# Side-chain mutations in a minibinder against a Nostocales calcium-binding protein

The helical site on this calcium-binding protein from Nostocales mixes aromatic rings with charged groups, most of them acidic. A binder has to cover the rings while leaving each nearby charge either a partner or access to water. All structures and binding outcomes here are predicted, and none is measured.

Target sequence: MGWYYYLDDRLHFPFQAKWISRKRPEGRDVEVIEMSPEDDCLHDMFVEVRYQEGTVDDIFSARLSEINPIDVNEETAEAVADWHYWVAQGYEF

Starting 66-residue minibinder: QKALEKARRFLEFLKALGKPFEVLAKEFEIALNEAEKNGASDKEILAIENKSEKEFRIRIRRLAAQ

The predicted pose of the binder on its target:
């Protein structure tokens, strides 16, 4: 739909975040690098994240609904919040 | 004209979201068409878009609260 481009226009990459879900309630510190490819975002929004801890250095796709930005600019914070509100009401694109 | 292109992308986004945003999309489109006709500056177009984005945020938060 249009959410991919709305988010891509407004998210200022890279940014720091917590990757948090029911499986990881404490979360992991990640750097959010870019939107995942559009073809991967047909039914949900995904971002590419980098996780570094000790000797681990991994890049993977994470659901944007599980990303909580840390110390980001207002435009990035508002865009992520917009997506979270959209998901919370049960809409999909 | 970069501001107009950006505003038109936001309009297409609003249209794609469907019925909850139809009125907002229509009002925004009318405002953009008038601004383009009148040769509005990038600053004026950005102000129109910022107003519509604020209304969008109000609307989406209201929907989430239901």
């Amino acid at each position: 739909m249009g959410w991919y481009y709305y988010l891509d226009d407004r998210l200022h990459f890279p940014f720091q975040a917590k990757w948090i879900s029911r499986k990881r309630p404490e979360g992991r510190d990640v750097e959010v690098i870019e939107m995942s490819p559009e073809d991967d975002c047909l039914h949900d929004m995904f971002v590419e994240v980098r996780y570094q801890e000790g000797t681990v250095d991994d890049i993977f796709s994470a659901r944007l609904s599980e990303i909580n930005p840390i110390d980001v600019n207002e435009e990035t914070a508002e865009a992520v919040a917009d997506w979270h509100y959209w998901v919370a009401q049960g809409y999909e694109f | 004209q970069k501001a107009l292109e950006k505003a038109r992308r936001f309009l297409e986004f609003l249209k794609a979201l469907g019925k909850p945003f139809e009125v907002l999309a229509k009002e925004f489109e009318i405002a953009l068409n008038e601004a383009e006709k009148n040769g509005a500056s990038d600053k004026e177009i950005l102000a129109i878009e910022n107003k519509s984005e604020k209304e969008f945020r109000i609307r989406i938060r209201r929907l989430a609260a239901q």

The binder meets the site with helices 1 and 3. Each round mutates the template, meaning the best design so far, and is compared with it. Residues belong to the binder unless marked as the target's.

## Round 1: Leu46Glu, Ile58Ala and Ile60Leu

With Leu46Glu, Ile58Ala and Ile60Leu in helix 3, the design comes out ahead in the prediction. Ile60 lies against target Trp3 and Trp86, whereas Leu60 meets target Asp82, Tyr85 and Trp86. Positions 46 and 58 make no lasting target contact before or after. Leucine may fit this patch better, but its contribution is not isolated. All three mutations enter the template.

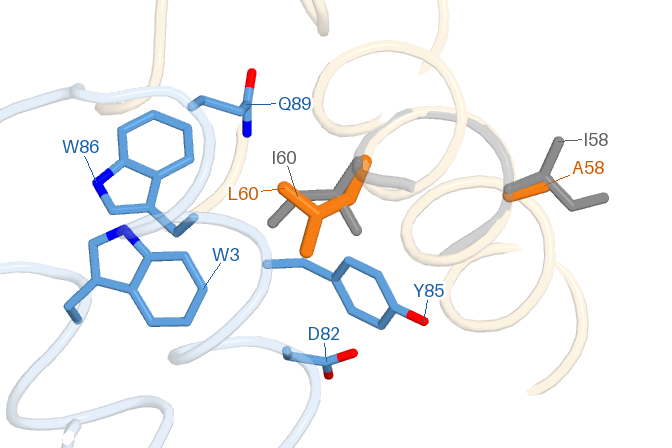
Ile60Leu and Ile58Ala near target Trp3, Asp82, Tyr85, Trp86 and Gln89, with old side chains gray, new ones orange and target residues blue. Throughout, dashed lines are the polar contacts of just the one model drawn; only those that persist from model to model count as bonds in the text.

## Round 2: Phe13Ile

Phe13Ile in helix 1 is predicted to destabilize the complex severely. Phe13 covers target Gly2, Trp3 and Tyr6, but with isoleucine the binder has no reliable placement. Branching next to the backbone may make isoleucine the wrong shape for this spot. The template keeps Phe13.

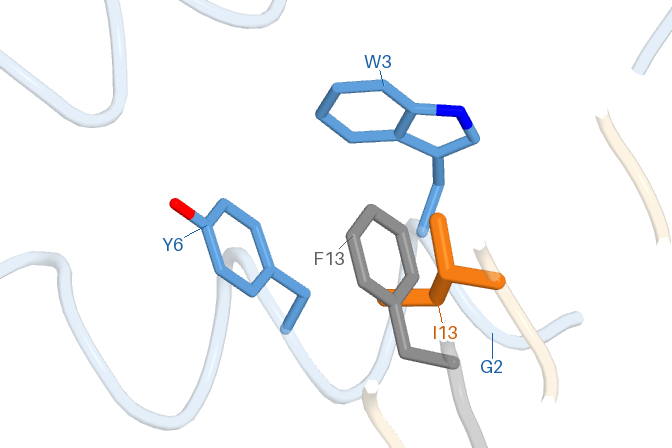
Phe13Ile beside target Gly2, Trp3 and Tyr6.

## Round 3: Phe13Gln, Glu49Tyr and Arg61Leu

Combining Phe13Gln, Glu49Tyr and Arg61Leu makes the design far less likely to bind, by the model, and the template stands. No dependable bound arrangement emerges. Position 13 turns polar, while helix 3 gives up the charges that pair Glu49 with target Arg10 and Arg61 with target Asp82. Any of these changes could contribute.

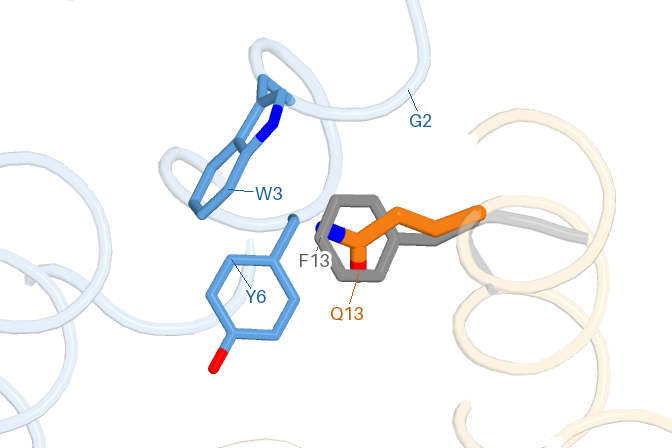
Phe13Gln near target Gly2, Trp3 and Tyr6, with the variant laid onto the template's pose.

## Round 4: Arg57His

The modelled interface deteriorates with Arg57His in helix 3. Arg57 forms salt bridges with target Glu78 and Asp82 and a hydrogen bond to target Tyr6. Histidine, shorter and mostly neutral, offers the acids only hydrogen bonds, probably a poorer match. Phe56 also leaves target Trp3, and Arg61 loses its bridge to target Asp82, although Leu63 gains a backbone hydrogen bond to target Gln89. Arg57 stays.

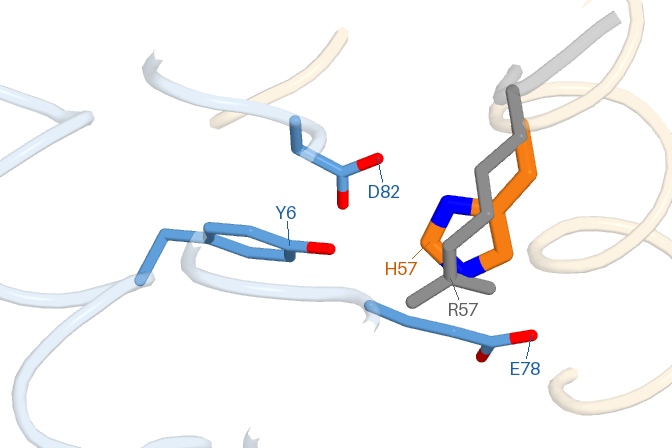
Arg57His with target Tyr6, Glu78 and Asp82.

## Round 5: Lys6Arg

Lys6Arg in helix 1 is predicted to stabilize the complex and joins the template. Lysine merely sits near the like charge of target Arg10. Arginine remains close to that residue but rests against it, hydrogen-bonds to the backbone of target Asp9 and forms a salt bridge with target Glu75. These contacts, suited to its broad guanidinium group, plausibly outweigh the repulsion.

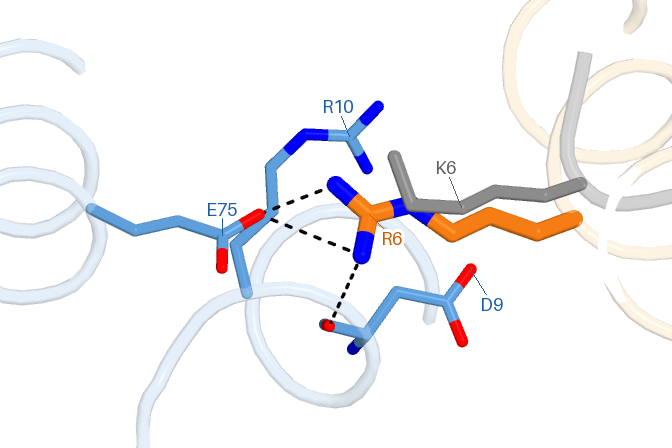
Lys6Arg among target Asp9, Arg10 and Glu75.

## Round 6: Phe56Asn

Phe56Asn in helix 3 comes out far behind in the prediction. The phenyl ring lies against target Trp3 and Tyr6, and the variant cannot be placed with confidence. A small polar amide presumably cannot replace that nonpolar cover, so the template retains Phe56.

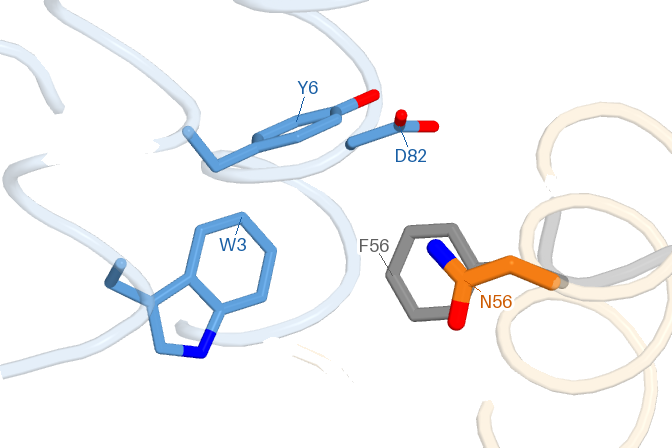
Phe56Asn facing target Trp3, Tyr6 and Asp82.

## Round 7: Phe10Asp, Glu53Trp and Arg61Phe

Together, Phe10Asp, Glu53Trp and Arg61Phe are predicted to destabilize the complex greatly, and none is kept. In the template, Phe10 touches target Tyr6, Glu53 pairs with target Arg10, and Arg61 pairs with target Asp82. The variant changes the chemistry at each site and yields no trustworthy pose, so the effects cannot be separated.

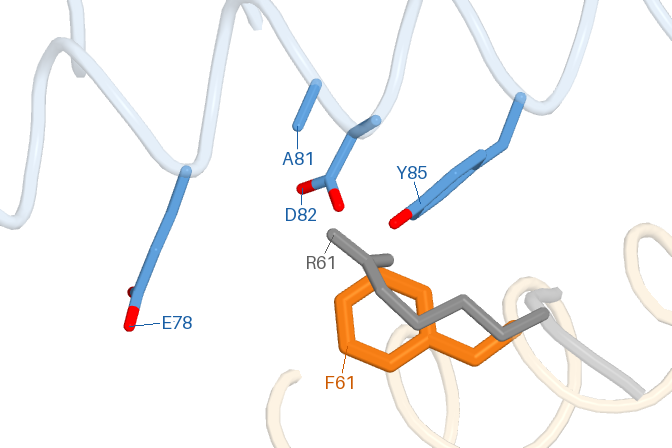
Arg61Phe near target Glu78, Ala81, Asp82 and Tyr85.

## Round 8: Ala16Gly

Ala16Gly in helix 1 makes the design more likely to bind, by the model, and is carried forward. Neither residue touches the target consistently, and glycine usually makes helices less stable. The contacts do not explain this gain.

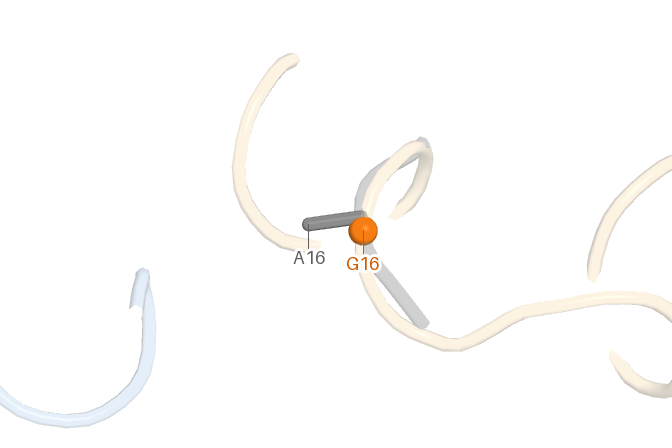
Ala16Gly, with no target residue close enough to be drawn.

## Round 9: Phe13Ile, Leu17Val and Arg61Ala

The variant carrying Phe13Ile, Leu17Val and Arg61Ala falls far behind in the prediction and is dropped. Its position on the target is uncertain. Valine shortens the side chain that reaches target Trp3 and Trp86, and alanine cannot pair with target Asp82. Phe13Ile is already very costly alone, so this round says little about the other two.

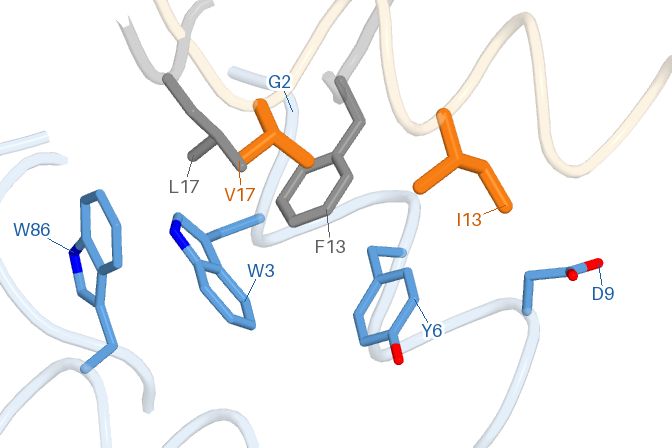
Phe13Ile and Leu17Val with target Gly2, Trp3, Tyr6, Asp9 and Trp86.

## Round 10: Glu53Trp

With Glu53Trp alone in helix 3, the modelled interface deteriorates sharply. Tryptophan trades the salt bridge to target Arg10 for contact with target Tyr6, Arg10 and Glu78, including a hydrogen bond to the tyrosine. Arg61 gains a bridge to target Glu78, but Arg57 loses its hydrogen bond to target Tyr6 and its bridge to target Asp82. The added packing apparently cannot repay the disrupted polar network. Glu53 remains.

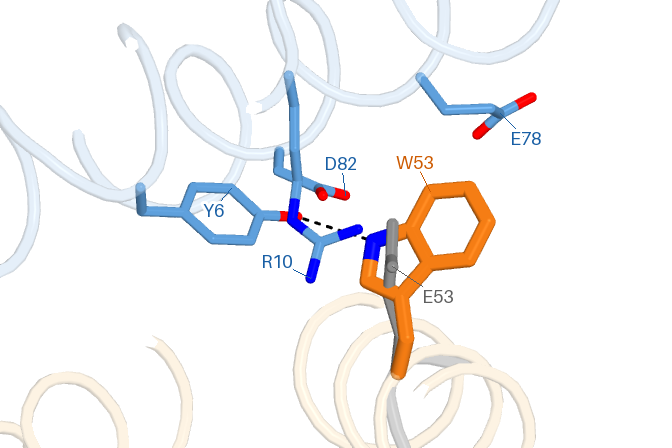
Glu53Trp among target Tyr6, Arg10, Glu78 and Asp82.

## Round 11: Arg9Glu

Arg9Glu in helix 1 leaves the design less likely to bind, by the model. The salt bridge to target Asp9 disappears, and glutamate finds no lasting partner, as might be expected of one acid near another. Glu53 also stops resting against target Arg10, and Arg57 loses its hydrogen bond to target Tyr6. The template is unchanged.

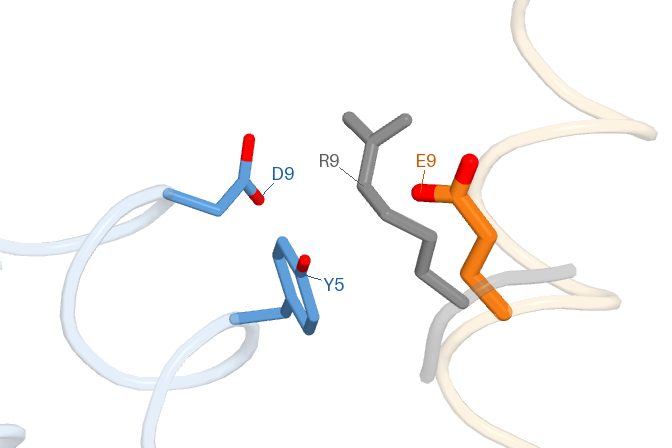
Arg9Glu beside target Tyr5 and Asp9.

## Round 12: Phe10Leu

Phe10Leu in helix 1 comes out behind in the prediction and is not adopted. Both side chains touch target Tyr6, so no lost partner accounts for the result. A flat aromatic ring may simply fit the tyrosine more closely.

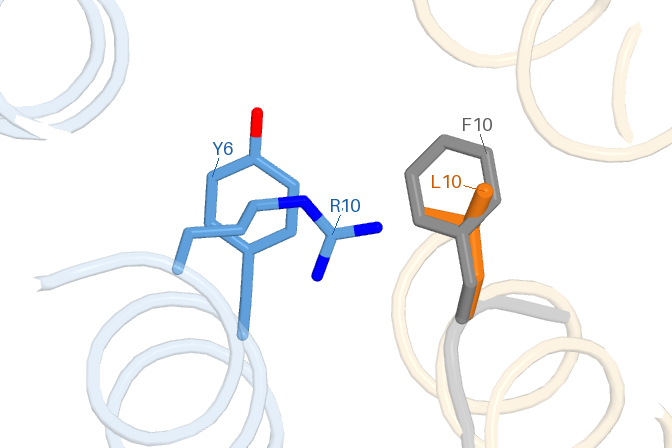
Phe10Leu near target Tyr6 and Arg10.

## Round 13: Arg61Asn

Arg61Asn in helix 3 is predicted to destabilize the complex substantially. Asparagine still touches target Tyr85 but loses the salt bridge to target Asp82, and Glu53 sits less snugly against target Arg10. Arginine's charge and reach therefore seem important, and it stays in the template.

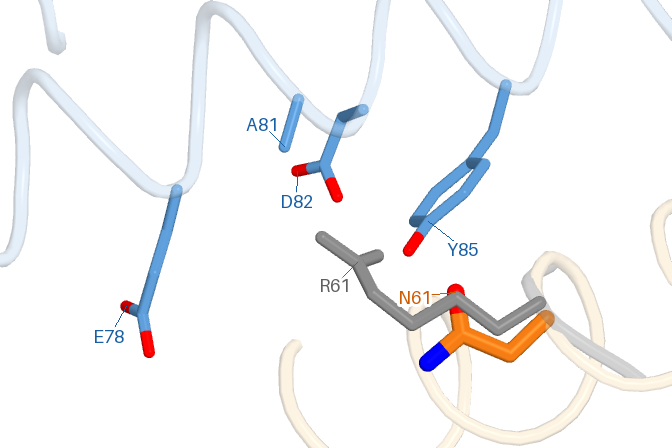
Arg61Asn with target Glu78, Ala81, Asp82 and Tyr85.

## Round 14: Arg9Tyr, Phe10Trp and Glu49Gln

Under Arg9Tyr, Phe10Trp and Glu49Gln, the modelled interface deteriorates severely. Trp10 still meets target Tyr6, but Tyr9 loses the bridge to target Asp9, and Gln49 only grazes target Arg10, against which Glu53 also loses its packing. Arg6 shifts its bridge from target Glu75 to target Asp9. Lost charge pairing is a plausible cause, though tryptophan's bulk may contribute. The template stands.

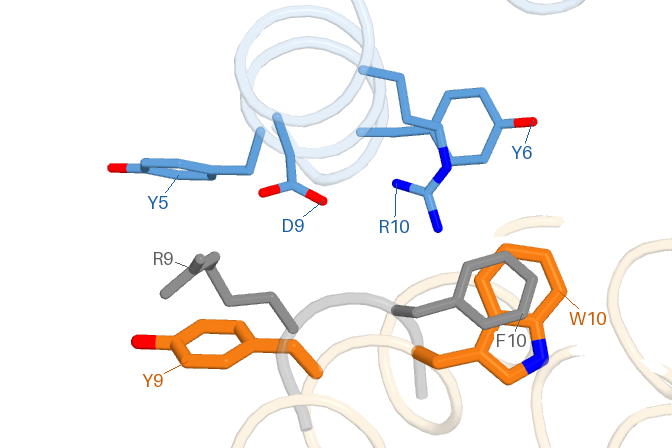
Phe10Trp and Arg9Tyr near target Tyr5, Tyr6, Asp9 and Arg10.

## Round 15: Glu49Asp

By the model, Glu49Asp in helix 3 makes binding less likely. Aspartate keeps the charge but loses the salt bridge to target Arg10, probably because it is one methylene shorter. That target arginine also loses its packing with Glu53 and now lies near the like charge of Arg57. Glu49 is retained.

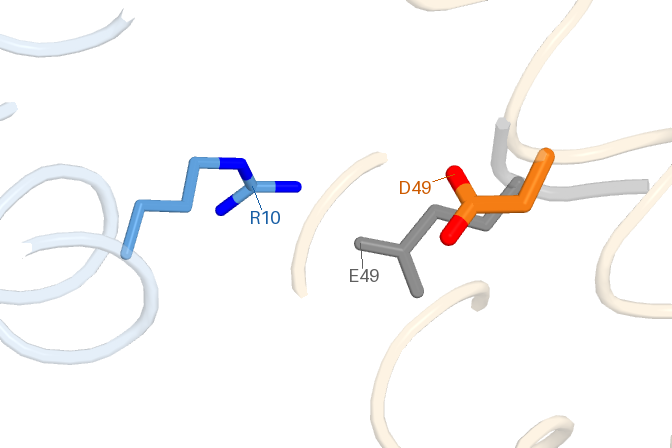
Glu49Asp beside target Arg10.

## Round 16: Arg6Asn

Arg6Asn puts the design behind in the prediction, so Arg6 stays. The short, neutral asparagine maintains none of arginine's contacts with target Asp9, Arg10 and Glu75, which suggests that reach and charge both count. Target Arg10 again loses its packing with Glu53 and sits near Arg57.

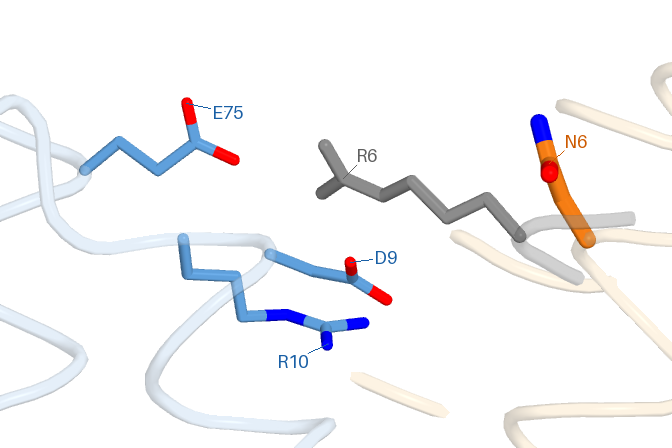
Arg6Asn with target Asp9, Arg10 and Glu75.

## Round 17: Arg61Glu

Arg61Glu makes the design much less likely to bind, by the model, and is discarded. As with asparagine, contact with target Tyr85 survives, while the bridge to target Asp82 and the packing of Glu53 against target Arg10 vanish. Both substitutions point to a need for positive charge beside this acidic patch.

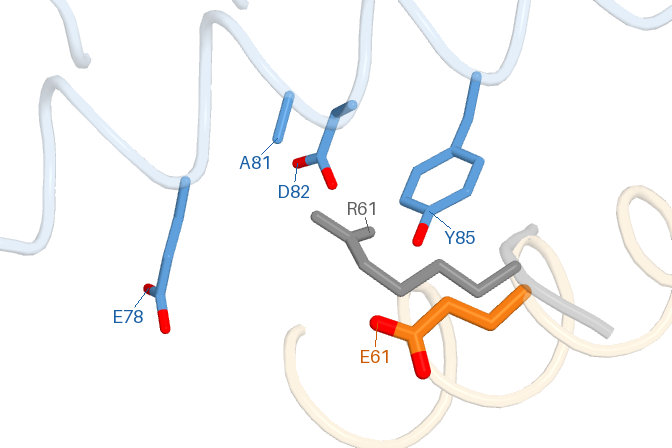
Arg61Glu facing target Glu78, Ala81, Asp82 and Tyr85.

## Round 18: Phe13Tyr

A large destabilization of the complex is predicted for Phe13Tyr. Although it adds only a hydroxyl to the ring covering target Gly2, Trp3 and Tyr6, the binder no longer docks convincingly. The hydroxyl may lack room or a hydrogen-bond partner. The template is unchanged.

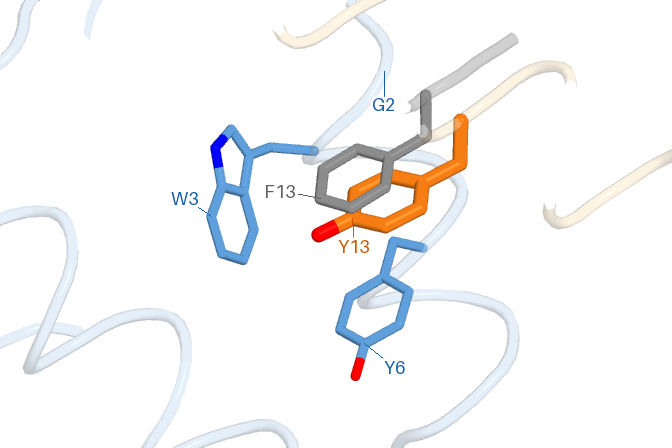
Phe13Tyr near target Gly2, Trp3 and Tyr6.

## Round 19: Phe13Leu

The modelled interface improves with Phe13Leu, which enters the template. Leucine preserves the contacts with target Gly2, Trp3 and Tyr6. Arg9 now leans on target Tyr5, while Glu53 loses its packing against target Arg10 but keeps the salt bridge. Given the isoleucine, glutamine and tyrosine variants, position 13 appears to favor a wholly nonpolar side chain without a branch at the beta carbon, and a ring is not required.

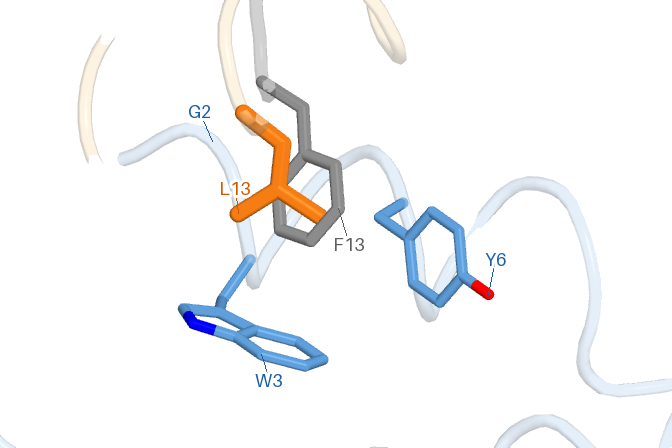
Phe13Leu beside target Gly2, Trp3 and Tyr6.

## The resulting design

The best design overall is that of round 19, which comes out far ahead of the start in the prediction and has a confidently modelled interface. It carries Lys6Arg, Phe13Leu, Ala16Gly, Leu46Glu, Ile58Ala and Ile60Leu.

Final sequence: QKALERARRFLELLKGLGKPFEVLAKEFEIALNEAEKNGASDKEIEAIENKSEKEFRARLRRLAAQ

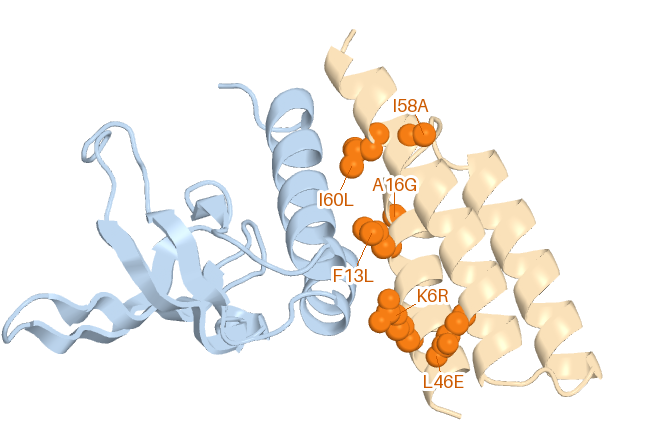
The whole final complex, with the target pale blue, the binder pale orange and the side chains that differ from the start as orange spheres.

## What the target wants from a binder

The predictions favor a closely fitted nonpolar core over target Gly2, Trp3 and Tyr6, with leucine at binder position 13 and phenylalanine at 10 and 56. Leu17, Leu60 and Ala64 extend this cover toward target Tyr85 and Trp86, although none is tested alone. Gly16 is also favored, for no evident reason.

Around the core, the predictions favor long side chains of complementary charge. Arg6 pairs with target Glu75, Arg9 with target Asp9, Arg57 with target Glu78 and Asp82, and Arg61 with target Asp82. Glu49 and Glu53 both engage target Arg10.

The changes to avoid most are beta branching or a hydroxyl at position 13, a small polar residue at 56, a bulky aromatic at 53 and loss of the positive charge at 61. Shorter side chains at 6, 10, 49 or 57, or an acid at 9, carry smaller predicted penalties. Even within one chemical class, the model favors particular lengths and shapes at this site.